User: The target is the PH domain of insulin receptor substrate 2-A from Xenopus laevis.

Target sequence: DVRKRGYLRKQKHGHKRYFVLRSQSHLGPARLEYYDNEKKFRSGQRSGCHPKRVIPLYLCFTVSRRADAKNKHLVALYTKDEYFAMAAENEQEQDGWYQALSELIN

Starting nanobody, numbered sequentially along the chain: QVQLVESGGGLVQAGGSLRLSCAASGRTSSIDAMGWYRQAPGKQRELVAAILPLDFTLYGDFVKGRFTISRGNAKNTVYLQMNSLSVEDTAVYYCAAGDASTYDDDDDDPIDPDYWGQGTQVTVSS

Structure prediction before any mutation:
């Protein structure tokens, strides 16, 4: 059910994480997850270990592309209770994640 | 350096209303989120409301529609309109500011706004 995966940095403190975007399936609703690294993701596939964080997309009201003084290529999610954003290295990466998230959030 | 100045606190009877104001000055280009927190004696500081990019708003669960955060016409000014106040709303209210990632609820990196005001007392009498 993986729609997209790869390394990005969280806007908050710039932590590098392995992000996995999953479409709705028998395993769960459409959701954005991340792991400390790819190794943790692959281990979770075998043992059922949990991702470090899960953001169900049905909680997201809006996804937007942003830039600020520190990050030129942000993809931001807005929910009822919080803000979450990922920093991409370039516009092509930013657009890829934005489009994939937009398709699943609606 | 950013300075936050709150105003509008005071004494009000239960059921009443108050409007708090906060103005930011200094090097404000790095601020794109502002909000309000409160702390009652013996309790932890808790989020009341925040306004984020796209004028997206967040509220603490206890607000239950009674409070509204908004931006003012003056740049870097926010208001908190507080209606239907009760004794449980008695607290010091603090303006806070930072970038939008402040409001990322991350277990490893708890919410910690970059700038805080000195606080304004709100007291609700029965």
């Amino acid at each position: 059910d993986v729609r997209k995966r790869g390394y990005l940095r969280k806007q908050k403190h710039g932590h590098k994480r392995y992000f996995v975007l999953r479409s709705q399936s028998h395993l769960g609703p459409a959701r954005l997850e991340y792991y400390d690294n790819e190794k943790k993701f692959r281990s979770g596939q075998r043992s059922g270990c949990h991702p470090k964080r899960v953001i169900p997309l049905y909680l997201c009201f809006t996804v937007s592309r942003r830039a600020d003084a520190k990050n030129k290529h942000l993809v931001a999610l807005y929910t009822k209770d919080e803000y979450f954003a990922m920093a991409a290295e370039n516009e092509q990466e930013q657009d890829g994640w934005y489009q994939a998230l937009s398709e699943l959030i609606n | 350096q950013v300075q936050l100045v709150e105003s509008g606190g005071g004494l009000v009877q239960a059921g009443g209303s108050l409007r708090l104001s906060c103005a930011a000055s200094g090097r404000t280009s790095s601020i794109d989120a502002m909000g309000w927190y409160r702390q009652a004696p013996g309790k932890q500081r808790e989020l009341v409301a925040a306004i984020l990019p796209l004028d997206f708003t967040l509220y603490g669960d206890f607000v239950k529609g009674r409070f509204t955060i908004s931006r003012g016409n003056a740049k870097n000014t926010v208001y908190l309109q507080m209606n239907s106040l009760s004794v449980e709303d008695t607290a010091v209210y603090y303006c806070a500011a930072g970038d939008a990632s402040t409001y990322d609820d991350d277990d490893d990196d708890p919410i910690d706004p970059d700038y805080w005001g000195q606080g304004t007392q709100v007291t609700v009498s029965s």

Advisor: Every structure and outcome here is a computed prediction, with no experiment to confirm it.

User: Would ordering F56->L + D109->S give me a better binder than the starting one?

Advisor: No, it is predicted to be far worse. Binder F56, in CDR2, lies against target F61, Y78 and T79, while binder D109, in CDR3, hydrogen-bonds to target H13 and H15. The variant cannot be placed reliably on the target. Losing either the aromatic ring or the carboxylate could be responsible. The starting design remains the incumbent.

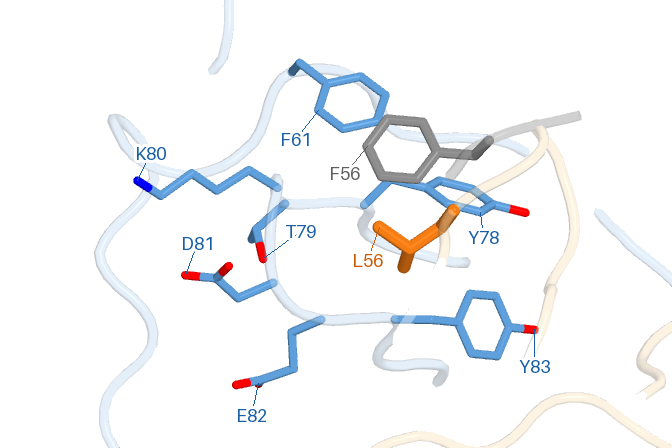
F56->L near target F61, Y78 and T79, with the old side chain gray, the new one orange and target residues blue. In every panel, a dashed line is a polar contact in that particular model; the text goes by what most predictions agree on, which may be fewer bonds.

User: Should L54->A + Y103->S bind worse than the incumbent?

Advisor: Yes, much worse in the prediction. Binder L54 rests on target Y78, and binder Y103 shares a backbone hydrogen bond with target Y83. Both mutations strip away bulk, but with no dependable binding position for the variant, neither can be singled out.

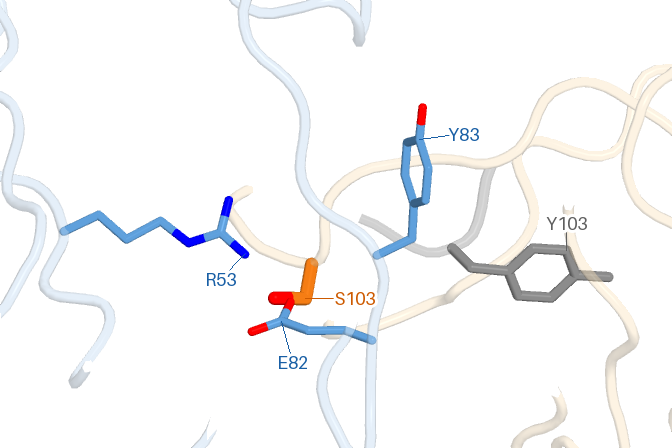
Y103->S, overlaid on the earlier design's pose, near target R53, E82 and Y83.

User: Does L52->I + P53->F bind more tightly or more loosely?

Advisor: Far more loosely, as modelled. In CDR2, binder L52 touches target Y78 and Y83, and binder P53 meets target R66. The new contacts are uncertain. Replacing a compact, rigid proline with phenylalanine may reshape the loop, although this trial cannot separate the mutations.

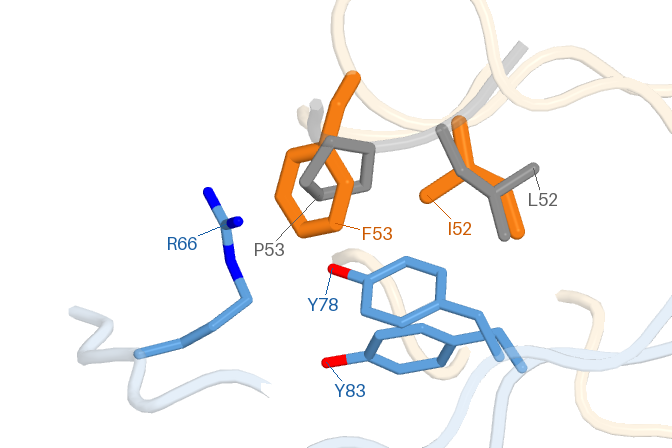
L52->I + P53->F beside target R66, Y78 and Y83.

User: Rate Y103->F as positive, negative or null for affinity.

Advisor: Positive, by prediction, and it becomes the incumbent. Removing the hydroxyl leaves binder F103 with no persistent target contact, and binder positions 103 and 104 lose their backbone hydrogen bonds to target Y83. Elsewhere, binder D114 gains a salt bridge to target K70, binder D108 settles against target K52, and binder D104 escapes the like charge of target E82, though binder D99 approaches target D68. The local contacts do not explain the gain, which may come from a shift in CDR3.

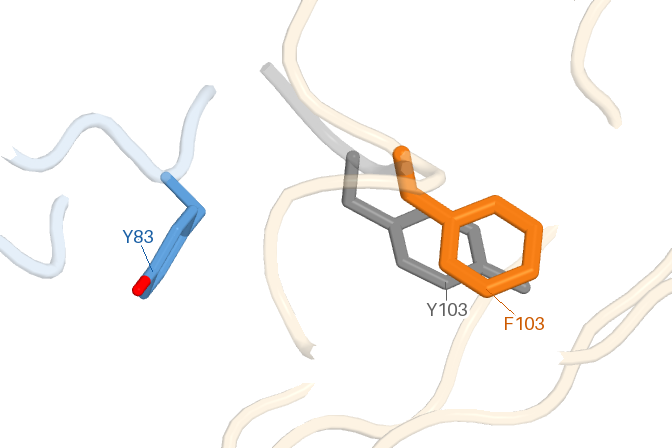
Y103->F next to target Y83.

User: Say what L52->V + D104->Y does to the interaction.

Advisor: It is predicted to loosen it greatly. Binder position 52 switches from target Y83 to Y78. Binder Y104 lies against target R53, E82 and F84, but offers R53 only a hydrogen bond where aspartate makes a salt bridge. Binder D99 and D114 also lose their bridges to target K70. The added packing apparently fails to repay the lost charge pairing, though the smaller valine may contribute.

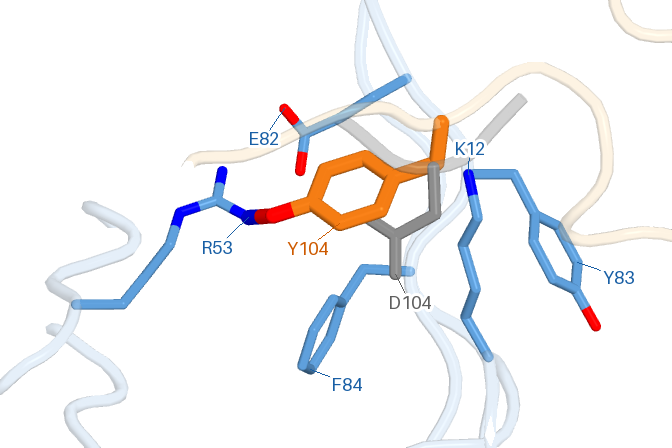
D104->Y among target K12, R53, E82 and F84.

User: How does L58->K + D109->E stack up against the incumbent?

Advisor: Far behind it in predicted binding. Binder L58 sits against target D81 and E82, and binder D109 engages target K10, K12, H13 and H15. Lysine looks suited to those acids and glutamate keeps the charge, yet no convincing complex emerges. Shape and reach may matter as well as charge.

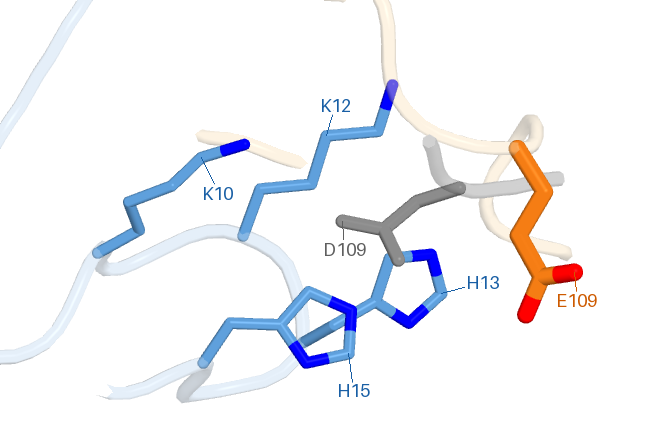
D109->E with target K10, K12, H13 and H15.

User: Would L52->H + S101->G give me a better binder?

Advisor: No, a much worse one is expected. Binder L52 contacts target Y83, and binder S101 contacts target Q11 and K12. Histidine adds polarity to a hydrophobic contact and glycine may slacken CDR3, but these are inferences, since the variant's placement is unresolved.

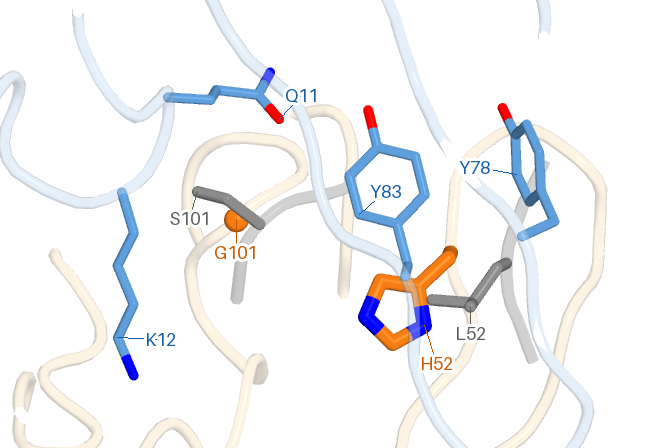
L52->H + S101->G near target Q11, K12, Y78 and Y83.

User: Should L52->Y + P53->Y bind worse than the incumbent?

Advisor: Yes, the computed binding is far worse. Binder L52 leans on target Y83, while binder P53 only grazes target R66 and Y78. Large rings at both positions may crowd the target's tyrosines, though there is no trustworthy arrangement to confirm it.

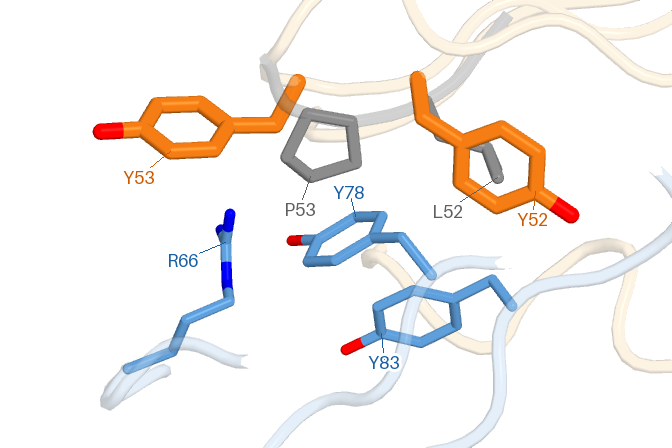
L52->Y + P53->Y beside target R66, Y78 and Y83.

User: Is binding tighter or looser with L52->V + D104->W?

Advisor: Much looser, according to the prediction, and without a settled binding mode. Valine shortens the binder side chain facing target Y83, and tryptophan cannot reproduce the salt bridge from binder D104 to target R53. Both aromatic replacements of D104 come with L52->V, so the blame remains unassigned.

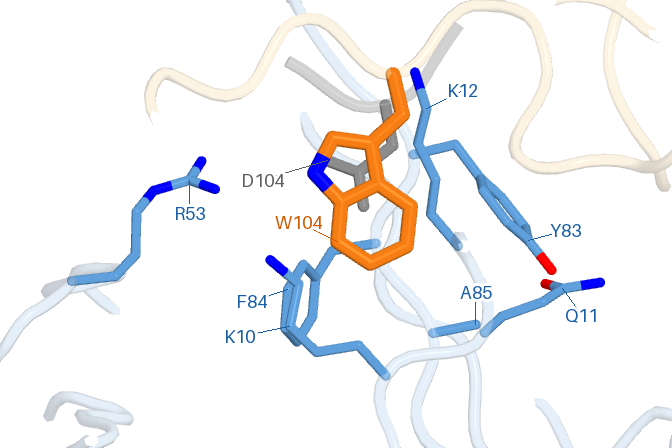
D104->W near target K12, R53, Y83 and F84.

User: Rate S101->V + D109->N for affinity: positive, negative or null?

Advisor: Strongly negative in the prediction. Binder S101 nestles against target Q11 and K12, and binder D109 forms a salt bridge with target K10 and hydrogen bonds with H13 and H15. Valine brings a branched, nonpolar group to a polar spot, while asparagine keeps aspartate's size but drops its charge. Either could hurt, and where the variant sits is unclear.

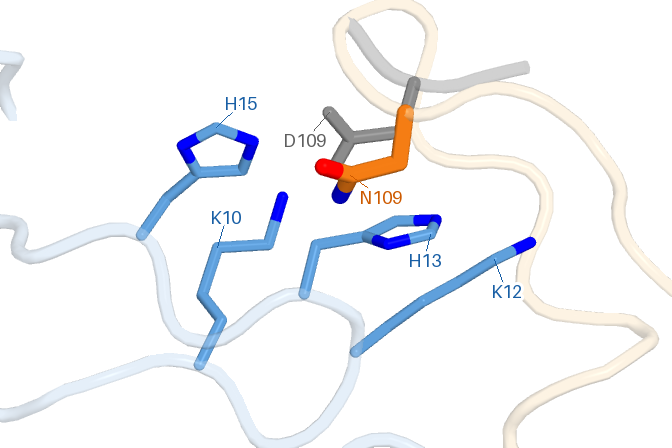
D109->N with target K10, K12, H13 and H15.

User: What does D106->Y do to the interaction?

Advisor: It greatly loosens the modelled interaction. Binder D106 forms a salt bridge with target K10, and the tyrosine variant has no reliable fit. This lone mutation suggests that a small acidic residue suits this basic surface much better than a bulky neutral one.

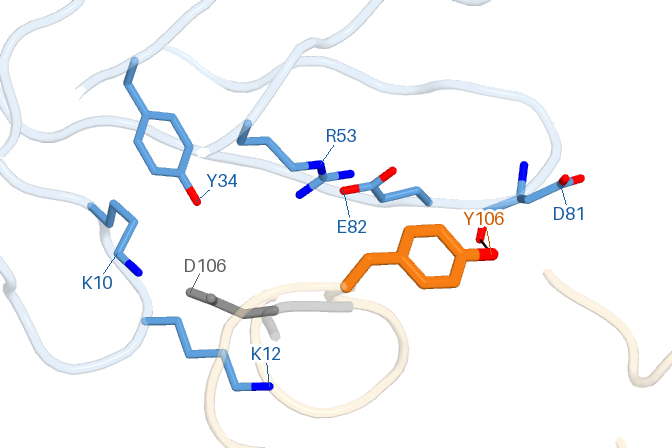
D106->Y near target K10, K12, Y34 and R53.

User: How does L52->I + D99->A compare with the incumbent?

Advisor: It comes out ahead in computed binding, and both mutations join Y103->F in the incumbent. Binder I52 reaches target Y78 as well as Y83. Binder A99 only brushes target Q11 and D68, giving up a salt bridge to target K70 but removing a like charge beside D68. Binder D108, D109 and P110 also gain polar contacts with target Y34, R17 and H13, respectively. Better packing, less repulsion or both could account for it. Since isoleucine is tolerated here, P53->F looks the likelier culprit in their earlier pairing.

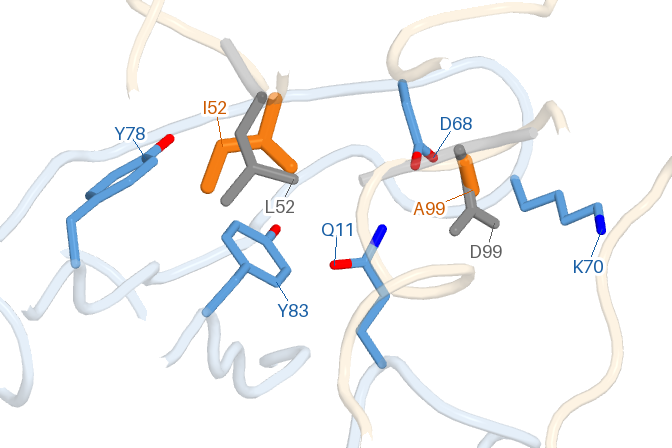
L52->I + D99->A near target Q11, D68, K70, Y78 and Y83.

User: Would ordering L54->W get me a better binder?

Advisor: No, the prediction is far worse. Binder L54 lies against target Y78, and with tryptophan the binder has no well-defined position. Both residues are hydrophobic, so the indole's size or shape is the probable problem.

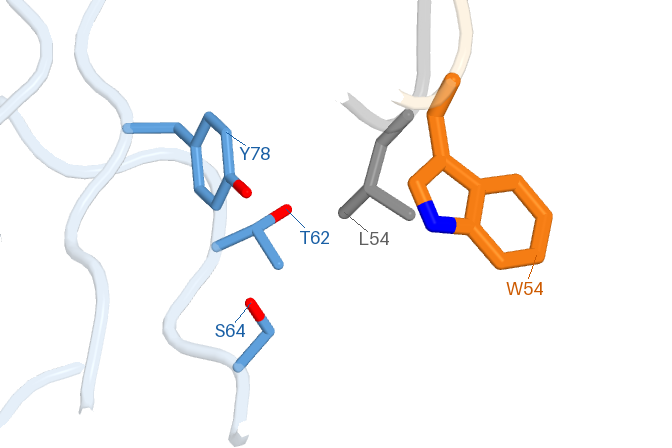
L54->W, overlaid on the earlier design's pose, near target T62, S64 and Y78.

User: Should I expect D109->G + D114->L to bind worse?

Advisor: Yes, far worse as modelled. Binder G109 makes backbone hydrogen bonds to target K12 and H13 but lacks aspartate's salt bridges to target K10 and R17 and its hydrogen bond to H15. Binder L114 loses the bridge to target K70 and finds no lasting partner. Binder D107 picks up target K10 and Y34, while binder D104 loses its bridge to target R53. Weaker charge pairing is a plausible cause.

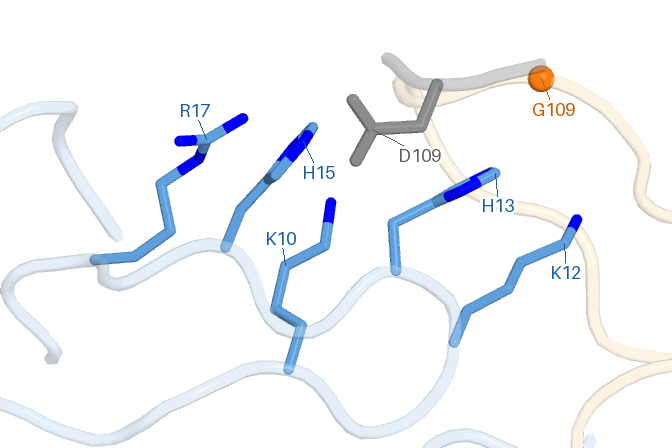
D109->G with target K10, K12, H13, H15 and R17.

User: Does A99->S + A100->M hold the target more tightly or more loosely?

Advisor: Far more loosely, the prediction says. The binder adopts a different pose: its residue 99 goes from skimming target Q11 and D68 to skimming D81 and E82, and its residue 100 leaves target Y83 for I55 and L59. Methionine may not fit where alanine does, though serine's role is not isolated.

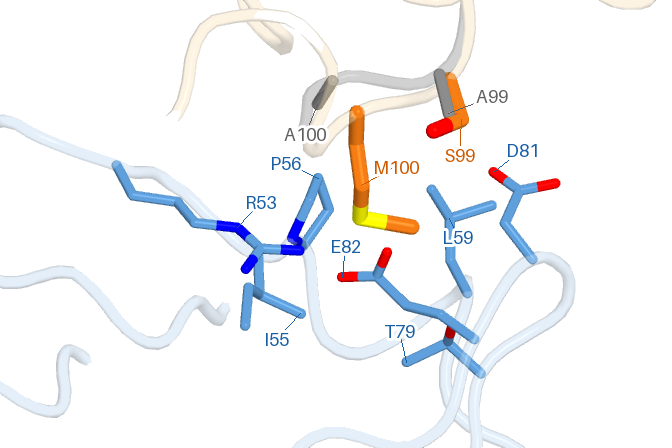
A99->S + A100->M, with the old binder overlaid on the new pose, near target I55, L59, D81 and E82.

User: Is P53->F + L58->I positive, negative or null for affinity?

Advisor: Negative, by a large predicted margin. Binder P53 rests against target R66 and Y78, and binder L58 against target D81 and E82. The replacements' contacts cannot be assigned. P53->F is again a suspect, but isoleucine's different branching may also cost something.

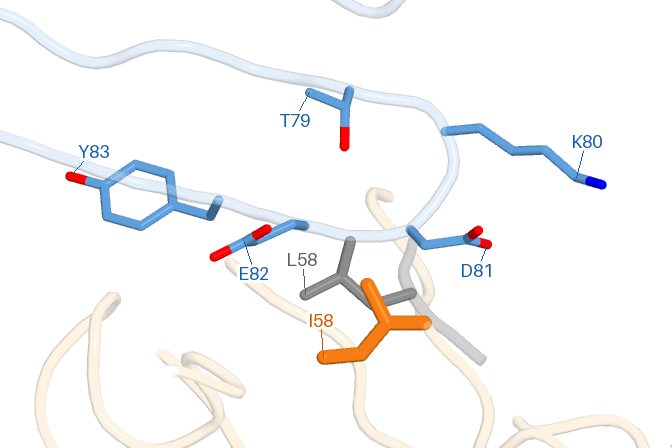
L58->I near target K80, D81 and E82.

User: Say what P53->G does to the interaction.

Advisor: It is expected to loosen it sharply, with no credible docking. Glycine removes the ring that meets target R66 and Y78 and frees the backbone. Since both smaller and larger replacements appear in losing variants, proline's particular shape and rigidity probably matter.

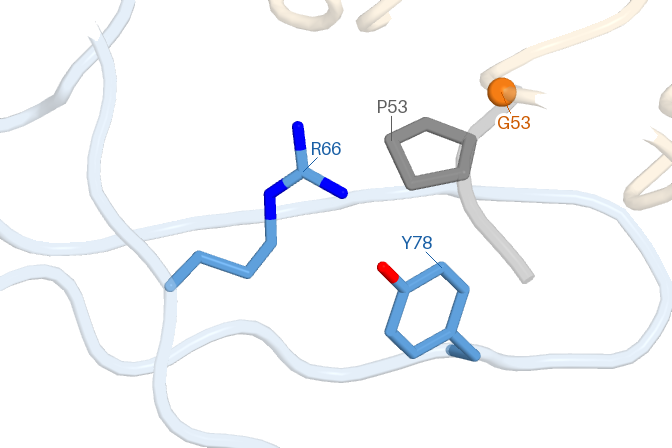
P53->G beside target R66 and Y78.

User: Where does D104->E + D109->Y stand against the incumbent?

Advisor: Far behind on predicted binding. Glutamate lengthens the binder side chain paired with target R53, and tyrosine removes the charge paired with target K10 and R17. The resulting geometry is unclear. Every trial changing binder D109 fares badly, but always alongside another mutation.

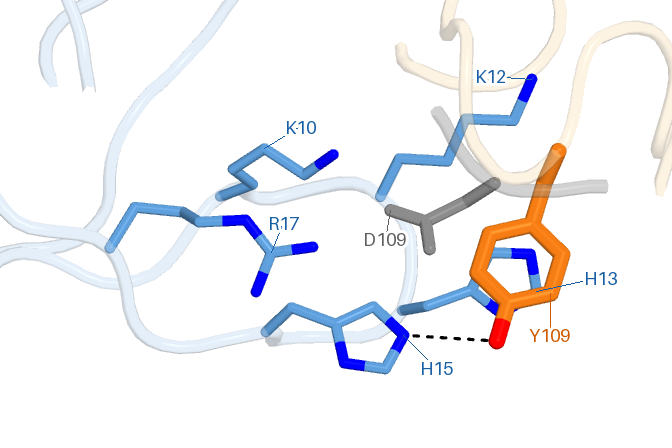
D109->Y among target K10, K12, H13, H15 and R17.

User: Would D108->E + D112->S give me a better binder than I have now?

Advisor: No, a far worse one is predicted. Binder D108 forms salt bridges with target K10, R17 and K52 and a hydrogen bond with Y34, while binder D112 touches target H13. An extra methylene could upset that network, or D112 could be supporting the loop; the complex is too uncertain to tell.

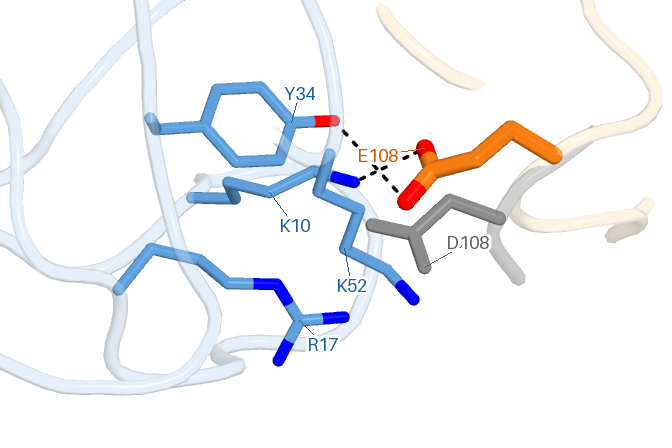
D108->E with target K10, R17, Y34 and K52.

User: Which design is best overall, and what does this target want?

Advisor: The best carries L52->I + D99->A + Y103->F. It is predicted to bind far better than the start, with moderate confidence in its interface.

Its sequence is: QVQLVESGGGLVQAGGSLRLSCAASGRTSSIDAMGWYRQAPGKQRELVAAIIPLDFTLYGDFVKGRFTISRGNAKNTVYLQMNSLSVEDTAVYYCAAGAASTFDDDDDDPIDPDYWGQGTQVTVSS

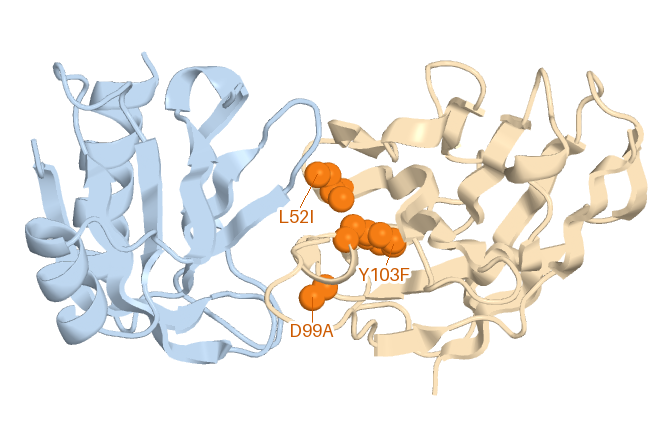
The whole final complex, with the target pale blue, the binder pale orange and side chains that differ from the start as orange spheres.

The predictions favor a closely fitted hydrophobic CDR2 against target F61, Y78 and Y83, with isoleucine at binder position 52, proline at 53, leucine at 54 and phenylalanine at 56. Binder L58 and a small A100 extend that surface.

They also favor an acidic CDR3 facing the target's basic residues. Binder D104 and D106 pair with target R53, binder D108 and D109 with target K10 and R17, and binder D114 with target K70. Acid is not needed everywhere: the best design has alanine at binder position 99, beside target D68. At binder position 103, phenylalanine is preferred to tyrosine despite making no stable contact.

The clearest things to avoid, each from a lone mutation, are glycine at binder position 53, tryptophan at 54 and tyrosine at 106. Paired mutations argue less directly against aromatic rings at binder positions 52 and 53, and against lengthening or neutralizing the aspartates at 104 and 109 or lengthening the one at 108.